# Shaping a nanobody against ClpS

The target is ClpS, a bacterial adaptor protein that delivers substrates to the ATP-dependent Clp protease. The binder is a nanobody of 113 residues.

Target sequence: MKTELFPHLETIGEPESDTATIERFDAIEDNFAKAGNGYRVLLYNDDHTEVDDVIKQIIKATQCSVDKAVQIMLEAHHKGRAICYRGAREKCQKVALVLREIRLQCEVDCD

Starting nanobody: QVQLVESGGGLVQPGRSLRLSCAASGYTGDMFLMAWYRQAPGKQRELVASITIGGTPNYADSVKGRFTISRDNGKNTVYLQMNSLKPEDTAVYYCNVNKRSYWGQGTQVTVSS

Computed backbone of the complex, before any changes:
Amino acid sequence: MKTELFPHLETIGEPESDTATIERFDAIEDNFAKAGNGYRVLLYNDDHTEVDDVIKQIIKATQCSVDKAVQIMLEAHHKGRAICYRGAREKCQKVALVLREIRLQCEVDCD
Amino acid sequence: QVQLVESGGGLVQPGRSLRLSCAASGYTGDMFLMAWYRQAPGKQRELVASITIGGTPNYADSVKGRFTISRDNGKNTVYLQMNSLKPEDTAVYYCNVNKRSYWGQGTQVTVSS
Repeated sequence: MKTELFPHLETIGEPESDTATIERFDAIEDNFAKAGNGYRVLLYNDDHTEVDDVIKQIIKATQCSVDKAVQIMLEAHHKGRAICYRGAREKCQKVALVLREIRLQCEVDCD
Repeated sequence: QVQLVESGGGLVQPGRSLRLSCAASGYTGDMFLMAWYRQAPGKQRELVASITIGGTPNYADSVKGRFTISRDNGKNTVYLQMNSLKPEDTAVYYCNVNKRSYWGQGTQVTVSS
């Protein structure tokens, strides 16, 4: 595979919505189902890191089930990369940071 | 020391079945992925089937519908039920844990008239 990518920072251009960010009372958000149009974390294949460590790190980063983490690792191995997380940009950046603690190659981009 | 012991191979006629077993011992971590590989003379070792600790299987296209992988987590054992065997299935079969570079001696499967 020839892809060595820096994390993509898709800026949400808008400085802020009107927030109640603030957050007054919400248990709810206007951050809608459309938040699913947000970001994703792509994990790339890694032939140098032990499978056990890759799996444990995926779980640490995404808090997914063990079986899901194994499936993500297998897909990355088979197809060169796999989506391991979808969500808001900041959370995707945190997931990517955790993956990179053991030097796994990953990318954050728009979904 | 990781030890992998494959068994169940043999010489069979086309169309028949074999069941392979592999017992794994000495592995100190979780066996997240157990797998069967095979290697025919002059060819590279190739993945045949894998199964996750949660029981999700995956198969090479050449064996889908004919082979079934299963595992017993309490015995650290992986199985391969091989039905409708073809001459092109002839190979030494090896099991594997977590894609590590540890290999056993393998078990020979020969499919011939």

The site is largely helical, with nonpolar V51, I55, V66, V70, M73 and L74 lying among acidic E50, D52 and D67, basic K56, and H77. The nanobody meets it with its three binding loops, CDR1, CDR2 and CDR3. Residues are numbered sequentially along each chain, without an antibody numbering scheme.

All structures and effects described here come from computation, and none from experiment. Each round is compared with the parent sequence, the best design up to that point. Changes are always in the binder.

## Round 1

In CDR2, G changes to S at position 54 and T to S at position 56. Both original residues hydrogen-bond to target D67, the glycine through its backbone.

The variant ranks about the same, and the parent sequence stays. Both serines hydrogen-bond to D67, so small hydroxyl groups appear to serve this carboxylate about as well as the original pair.

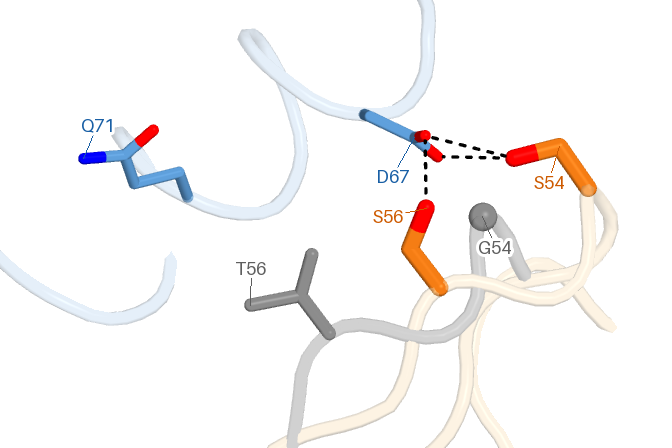
G to S at 54 and T to S at 56 near target D67 and Q71, with old side chains gray, new ones orange and target residues blue. These views use one predicted model apiece and draw its polar contacts as dashes; a bond that most other predictions lack is treated as absent in the text.

## Round 2

CDR3 receives N to Q at position 98 and R to I at position 100. N98 touches target V51 and hydrogen-bonds to D52, while R100 forms a salt bridge with target E50.

Predicted affinity decreases, and the pair is dropped. The variant has no reliable pose. Isoleucine cannot pair with an acid and glutamine repositions the amide, but their effects cannot be separated.

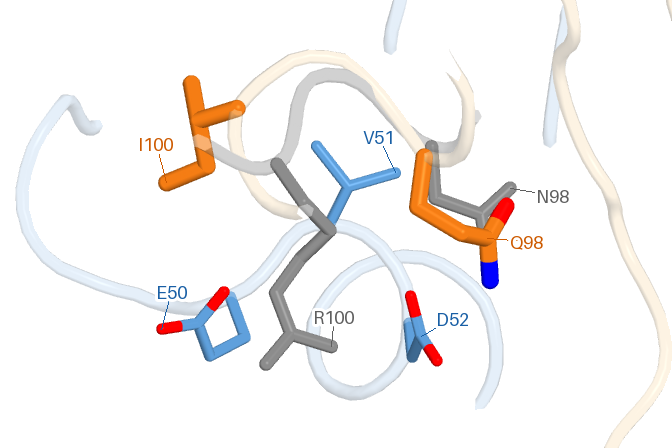
N to Q at 98 and R to I at 100, overlaid on the parent pose beside target E50, V51 and D52.

## Round 3

This round combines T to D at position 52, G to L at position 54 and N to P at position 98. Binder T52 and G54 hydrogen-bond to target D67, with T52 also touching V70; binder N98 meets target V51 and D52.

The combination ranks worse and is discarded. Its placement is uncertain, though an aspartate beside target D67 could plausibly be repelled.

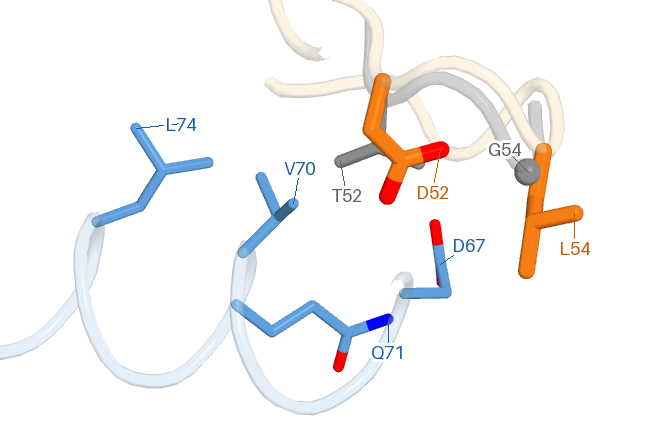
T to D at 52 and G to L at 54, overlaid on the parent pose near target D67 and V70.

## Round 4

The only change is K to L at position 99 in CDR3, where the lysine lies against target V51, M73 and H77.

The modelled interaction gets stronger, and this variant becomes the parent sequence. Leucine touches the same residues. Lysine has no salt bridge here, so leucine probably supplies the hydrocarbon packing without the cost of partly burying a charge.

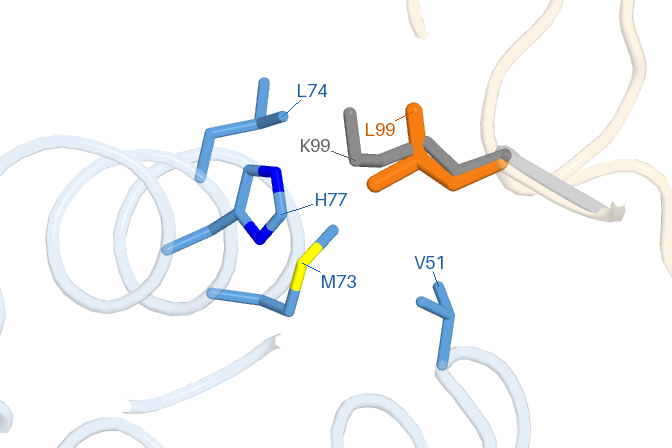
K to L at 99 among target V51, M73, L74 and H77, with the old binder overlaid on the new pose.

## Round 5

F changes to H at position 32 in CDR1, and G to V at position 54. F32 spreads across target D52, I55, K56, V66 and V70; the G54 backbone bonds to target D67.

The result is computed to be strongly unfavorable and is not kept. No dependable pose emerges. A polar ring may suit that largely nonpolar patch poorly, although the valine could also contribute.

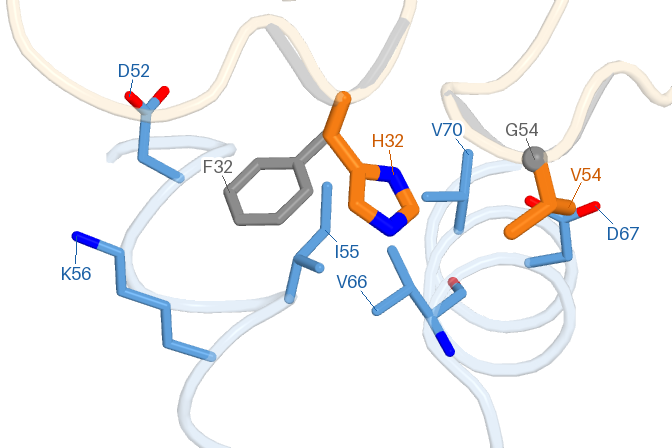
F to H at 32 and G to V at 54, overlaid on the parent pose near target I55, V66 and D67.

## Round 6

Neighboring CDR1 residues change: F to L at position 32 and L to F at position 33. F32 covers the target from D52 to V70, and L33 rests on target V70 and L74.

Predicted affinity decreases, so the parent sequence stands. The pose shifts. F33 adds target M73, but L32 keeps only target D52 and I55, and binder R100 loses a salt bridge it makes with D52 in the parent. The losses seem to outweigh the added packing.

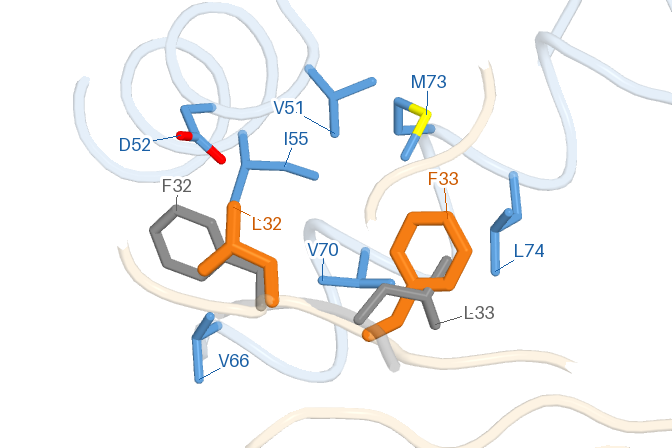
F to L at 32 and L to F at 33 near target I55, V70, M73 and L74.

## Round 7

The changes are F to A at position 32, I to K at position 53 and L to I at position 99. F32 covers the patch around target I55, I53 grazes target V66 and D67, and L99 sits on target V51, M73 and H77.

This variant ranks far worse and is set aside. Its pose is unresolved. Alanine removes most of a broad packing surface, a plausible cost that is not isolated here.

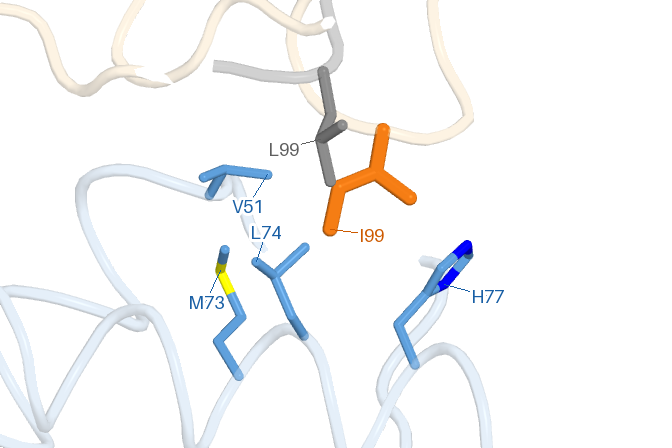
L to I at 99 near target V51, M73, L74 and H77.

## Round 8

CDR2 takes I to V at position 53 and G to Y at position 54. I53 lightly brushes target V66 and D67, and the G54 backbone bonds to D67.

The modelled interaction gets much weaker, and neither change is retained. Without a trustworthy pose, crowding by the large tyrosine is only a conjecture.

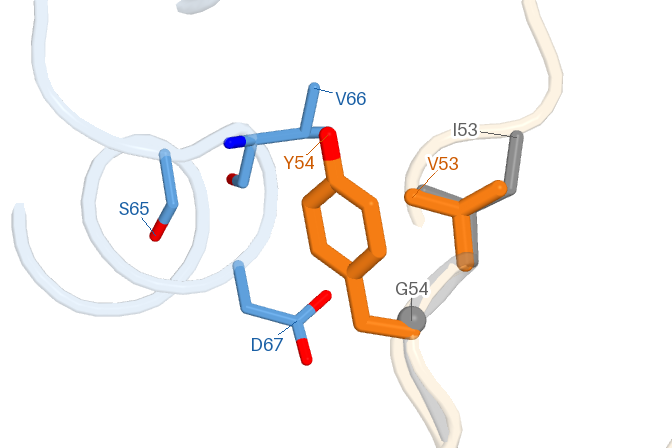
I to V at 53 and G to Y at 54, overlaid on the parent pose beside target S65, V66 and D67.

## Round 9

T changes to N at position 52, and R to N at position 100. Binder T52 bonds to target D67 and touches V70, while R100 forms salt bridges with target E50 and D52.

Predicted affinity decreases sharply, leaving the parent sequence in place. The binder cannot be positioned with confidence. Asparagine lacks both threonine's methyl group and arginine's charge, and either could matter.

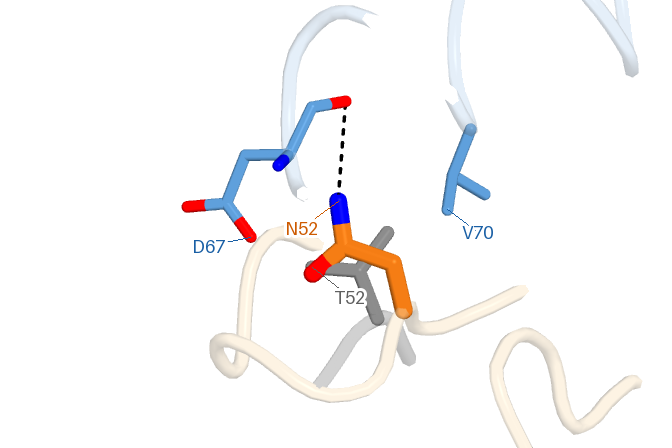
T to N at 52 beside target D67 and V70.

## Round 10

This variant carries G to V at position 55, N to Q at position 98 and R to T at position 100. G55 lies at the fringe of target D67, N98 bonds to target D52, and R100 pairs with target E50 and D52.

The set is computed to be very unfavorable and is abandoned. It gives no convincing pose, so contacts cannot explain the result.

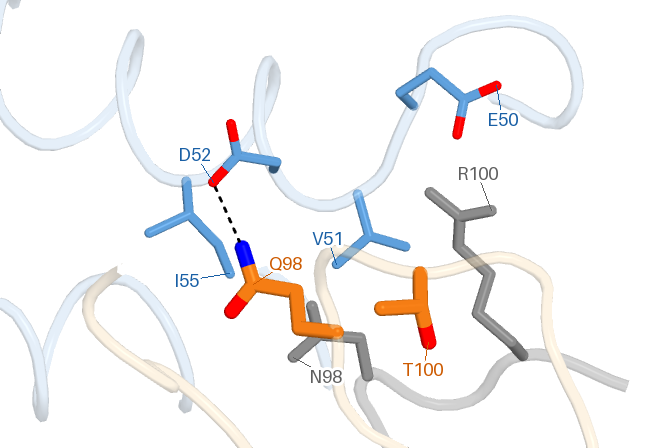
N to Q at 98 and R to T at 100 near target E50, V51, D52 and I55.

## Round 11

R to N at position 100 is now tried alone, replacing the arginine that bridges to target E50 and D52.

Predicted affinity is essentially unchanged, and the parent sequence remains. N100 makes no persistent target contact, so the salt bridges apparently contribute little overall, perhaps because water competes for the charges. By inference, the loss in round 9 owes more to position 52 or to the pairing.

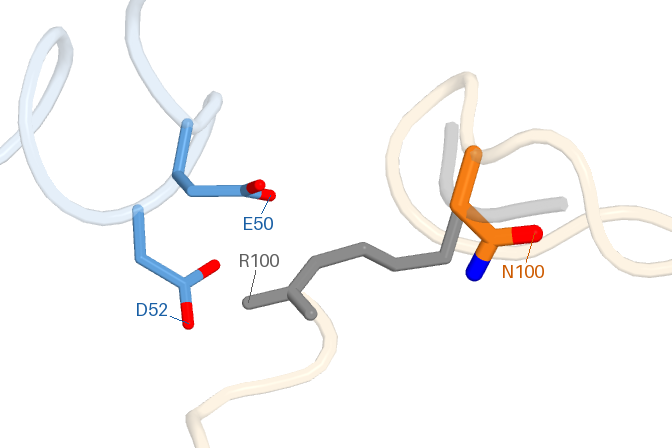
R to N at 100 near target E50 and D52.

## Round 12

Each loop changes: F to L at position 32, G to T at position 54 and N to G at position 98. F32 spans target D52, I55, K56, V66 and V70. G54 bonds to target D67, and N98 to target D52.

The variant ranks better and becomes the parent sequence. In a shifted pose, the backbones of binder D30, M31 and L32 all hydrogen-bond to target D52, and D30 forms a salt bridge with target K56. L32 packs against target D52, I55 and K56, while T54 bonds to target D67 and touches V66. G98 only skims target V51, and R100 loses its salt bridges.

Smaller residues at 32 and 98 may let the CDR1 backbone close around the carboxylate. The credit belongs to the combination, since leucine at 32 also appears in the unfavorable round 6.

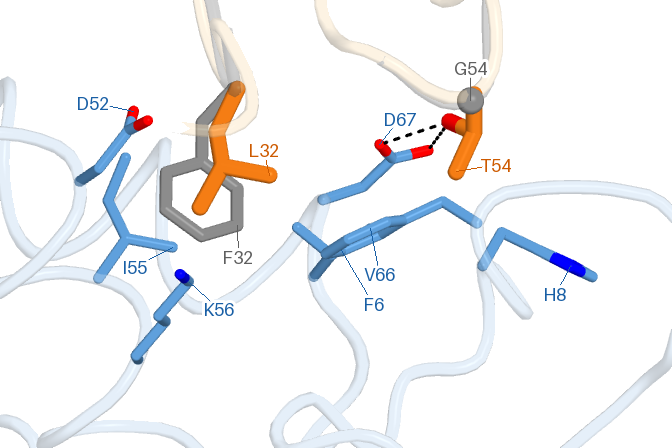
F to L at 32 and G to T at 54 near target D52, I55, K56, V66 and D67, with the old binder overlaid on the new pose.

## Round 13

L changes to F at position 33, and R to N at position 100. L33 contacts target V70 and L74; R100 now bonds to the backbone of target D46 and leans on D47.

Predicted affinity increases, and both changes enter the parent sequence. F33 extends the packing to target M73, and N100 hydrogen-bonds to target D47. Framework Y37 gains a hydrogen bond to target H78, while binder T52 and Y102 add packing on target D67 and E50, respectively. The ring probably covers the nonpolar surface more fully. Both changes have been tried without gain, so the new pose may be what makes them useful.

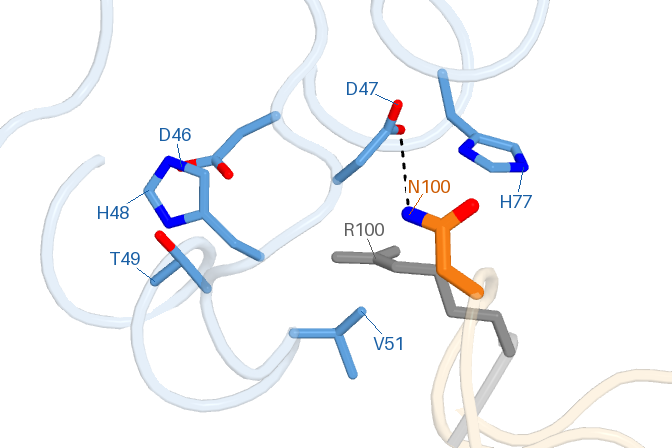
R to N at 100 near target D46, D47 and H77.

## Round 14

CDR1 receives D to K at position 30 and L to H at position 32. D30 pairs with target K56 but sits near the like charge of target D52. L32 packs on target D52, I55 and K56.

The modelled interaction gets far weaker, and the pair is rejected. Both backbone bonds to D52 survive and H32 adds a hydrogen bond, but the K56 salt bridge disappears. The pose shifts, loosening CDR3 from target D47 and E50. Relieving one repulsion apparently does not repay these losses.

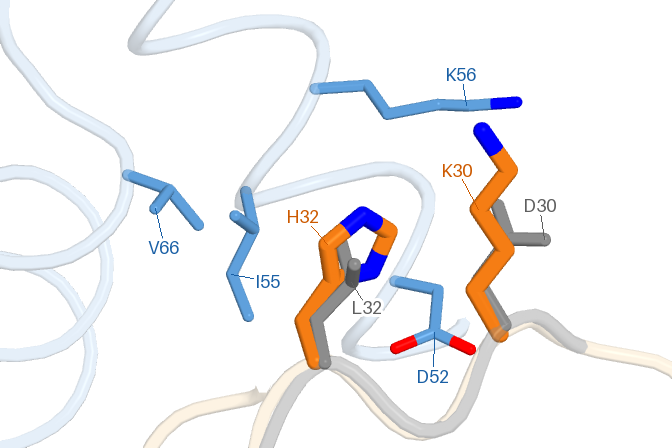
D to K at 30 and L to H at 32 near target D52, I55 and K56, with the old binder overlaid on the new pose.

## Round 15

The changes are M to F at position 31, L to F at position 32 and L to M at position 99. The M31 and L32 backbones bond to target D52, and L99 lies against target V51, M73, L74 and H77.

This design ranks much worse and goes no further. F32 and M99 keep their predecessors' partners, but F31 loses its backbone bond. The links from binder D30 to target K56 and binder Y37 to target H78 also break. Added bulk may displace CDR1, though the methionine could share responsibility.

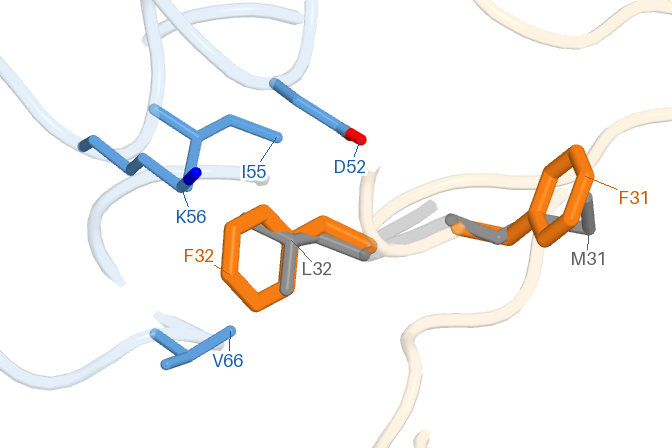
M to F at 31 and L to F at 32 near target D52, I55, K56 and V66.

## Round 16

F changes to M at position 33, S to N at position 50 and I to D at position 53. F33 covers target V70, M73 and L74, S50 grazes target L74, and I53 rests on target V66.

Predicted affinity decreases steeply, and the parent sequence holds. N50 gains packing on L74, but M33 retains only V70 and D53 scarcely reaches V66. Some CDR1 and CDR3 contacts also lapse. Reduced nonpolar coverage is a likely cause, possibly compounded by a new acid near target D67.

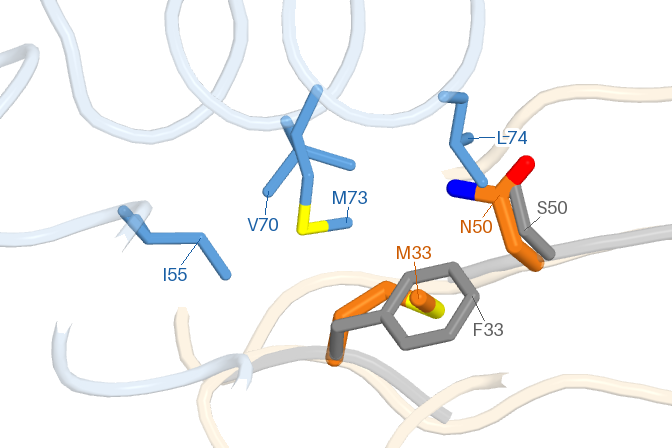
F to M at 33 and S to N at 50 near target V70, M73 and L74.

## Round 17

This round joins S to E at position 50, L to I at position 99 and N to K at position 100. S50 hardly meets target L74, L99 packs on target V51, M73, L74 and H77, and N100 bonds to target D47.

The changes are computed to be highly unfavorable and are dropped. K100 forms a salt bridge with D47, and binder E50 stays marginal. However, I99 loses L74, F33 loses M73, and Y37 loses its bond to target H78. The new charge pair seems unable to offset the poorer fit.

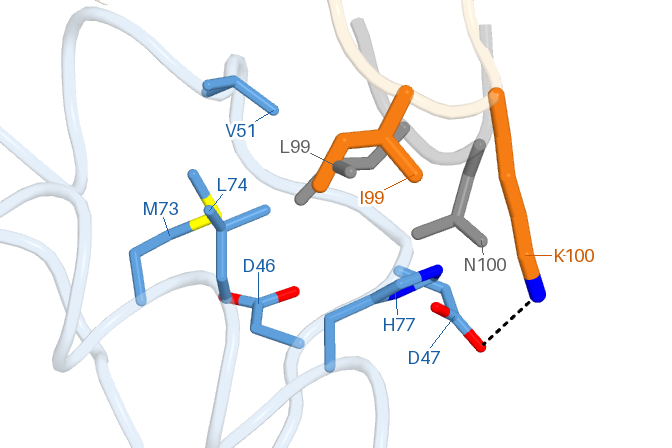
L to I at 99 and N to K at 100 near target D47, V51, M73, L74 and H77.

## Round 18

L to M at position 99 is tested by itself, at the contact with target V51, M73, L74 and H77.

The variant ranks far worse, so leucine stays. M99 misses L74, and although binder F33 gains target V51, binder Y27 and Y102 lose packing on target D52 and E50, respectively. Leucine's compact, forked shape probably fits better than a flexible, unbranched chain. This change may also explain part of the loss in round 15.

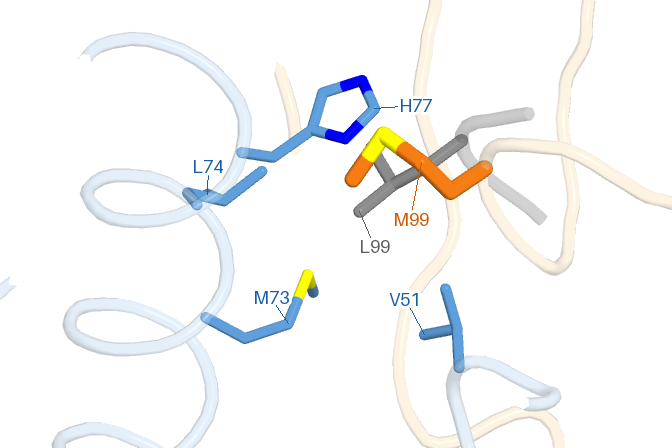
L to M at 99 among target V51, M73, L74 and H77.

## The resulting design

The best design comes from round 13 and carries the changes of rounds 4, 12 and 13: L32, F33, T54, G98, L99 and N100. It ranks far better than the start, with a confidently predicted interface.

Final nanobody: QVQLVESGGGLVQPGRSLRLSCAASGYTGDMLFMAWYRQAPGKQRELVASITITGTPNYADSVKGRFTISRDNGKNTVYLQMNSLKPEDTAVYYCNVGLNSYWGQGTQVTVSS

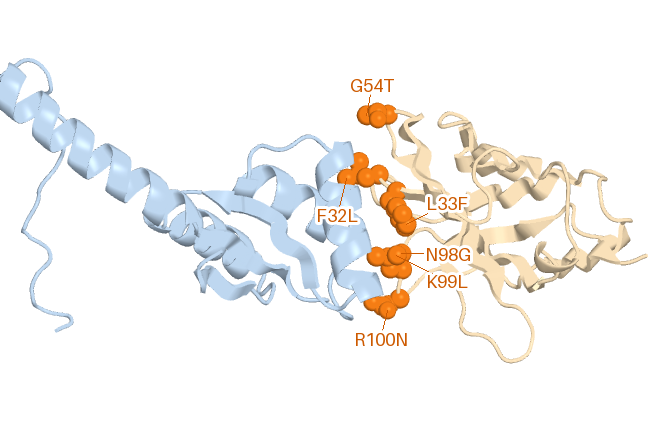
The whole final complex, with the target pale blue, the binder pale orange and side chains that differ from the start as orange spheres.

## What ClpS asks of a binder

The predictions favor a closely fitted nonpolar center. Leucine at binder position 99, against target V51, M73, L74 and H77, has the clearest support. Beside it, phenylalanine at 33 covers target V70, M73 and L74, and isoleucine at 53 meets target V66.

Around this center, they favor hydrogen-bond donors for the target's acids. The backbone of binder positions 30 to 32 engages target D52, in a pose obtained with leucine at 32, threonine at 54 and glycine at 98 together, and aspartate at 30 pairs with target K56. Threonines at 52, 54 and 56 address target D67. Binder N100, Y102 and Y37 bond to target D47, E50 and H78, respectively.

The predictions argue against lysine or methionine at 99 and give little reason to pursue salt bridges from 100. With less certainty, because the changes come in groups, they discourage isoleucine at 99, histidine or alanine at 32, replacing threonine at 52, large residues at 54 and new acids in CDR2.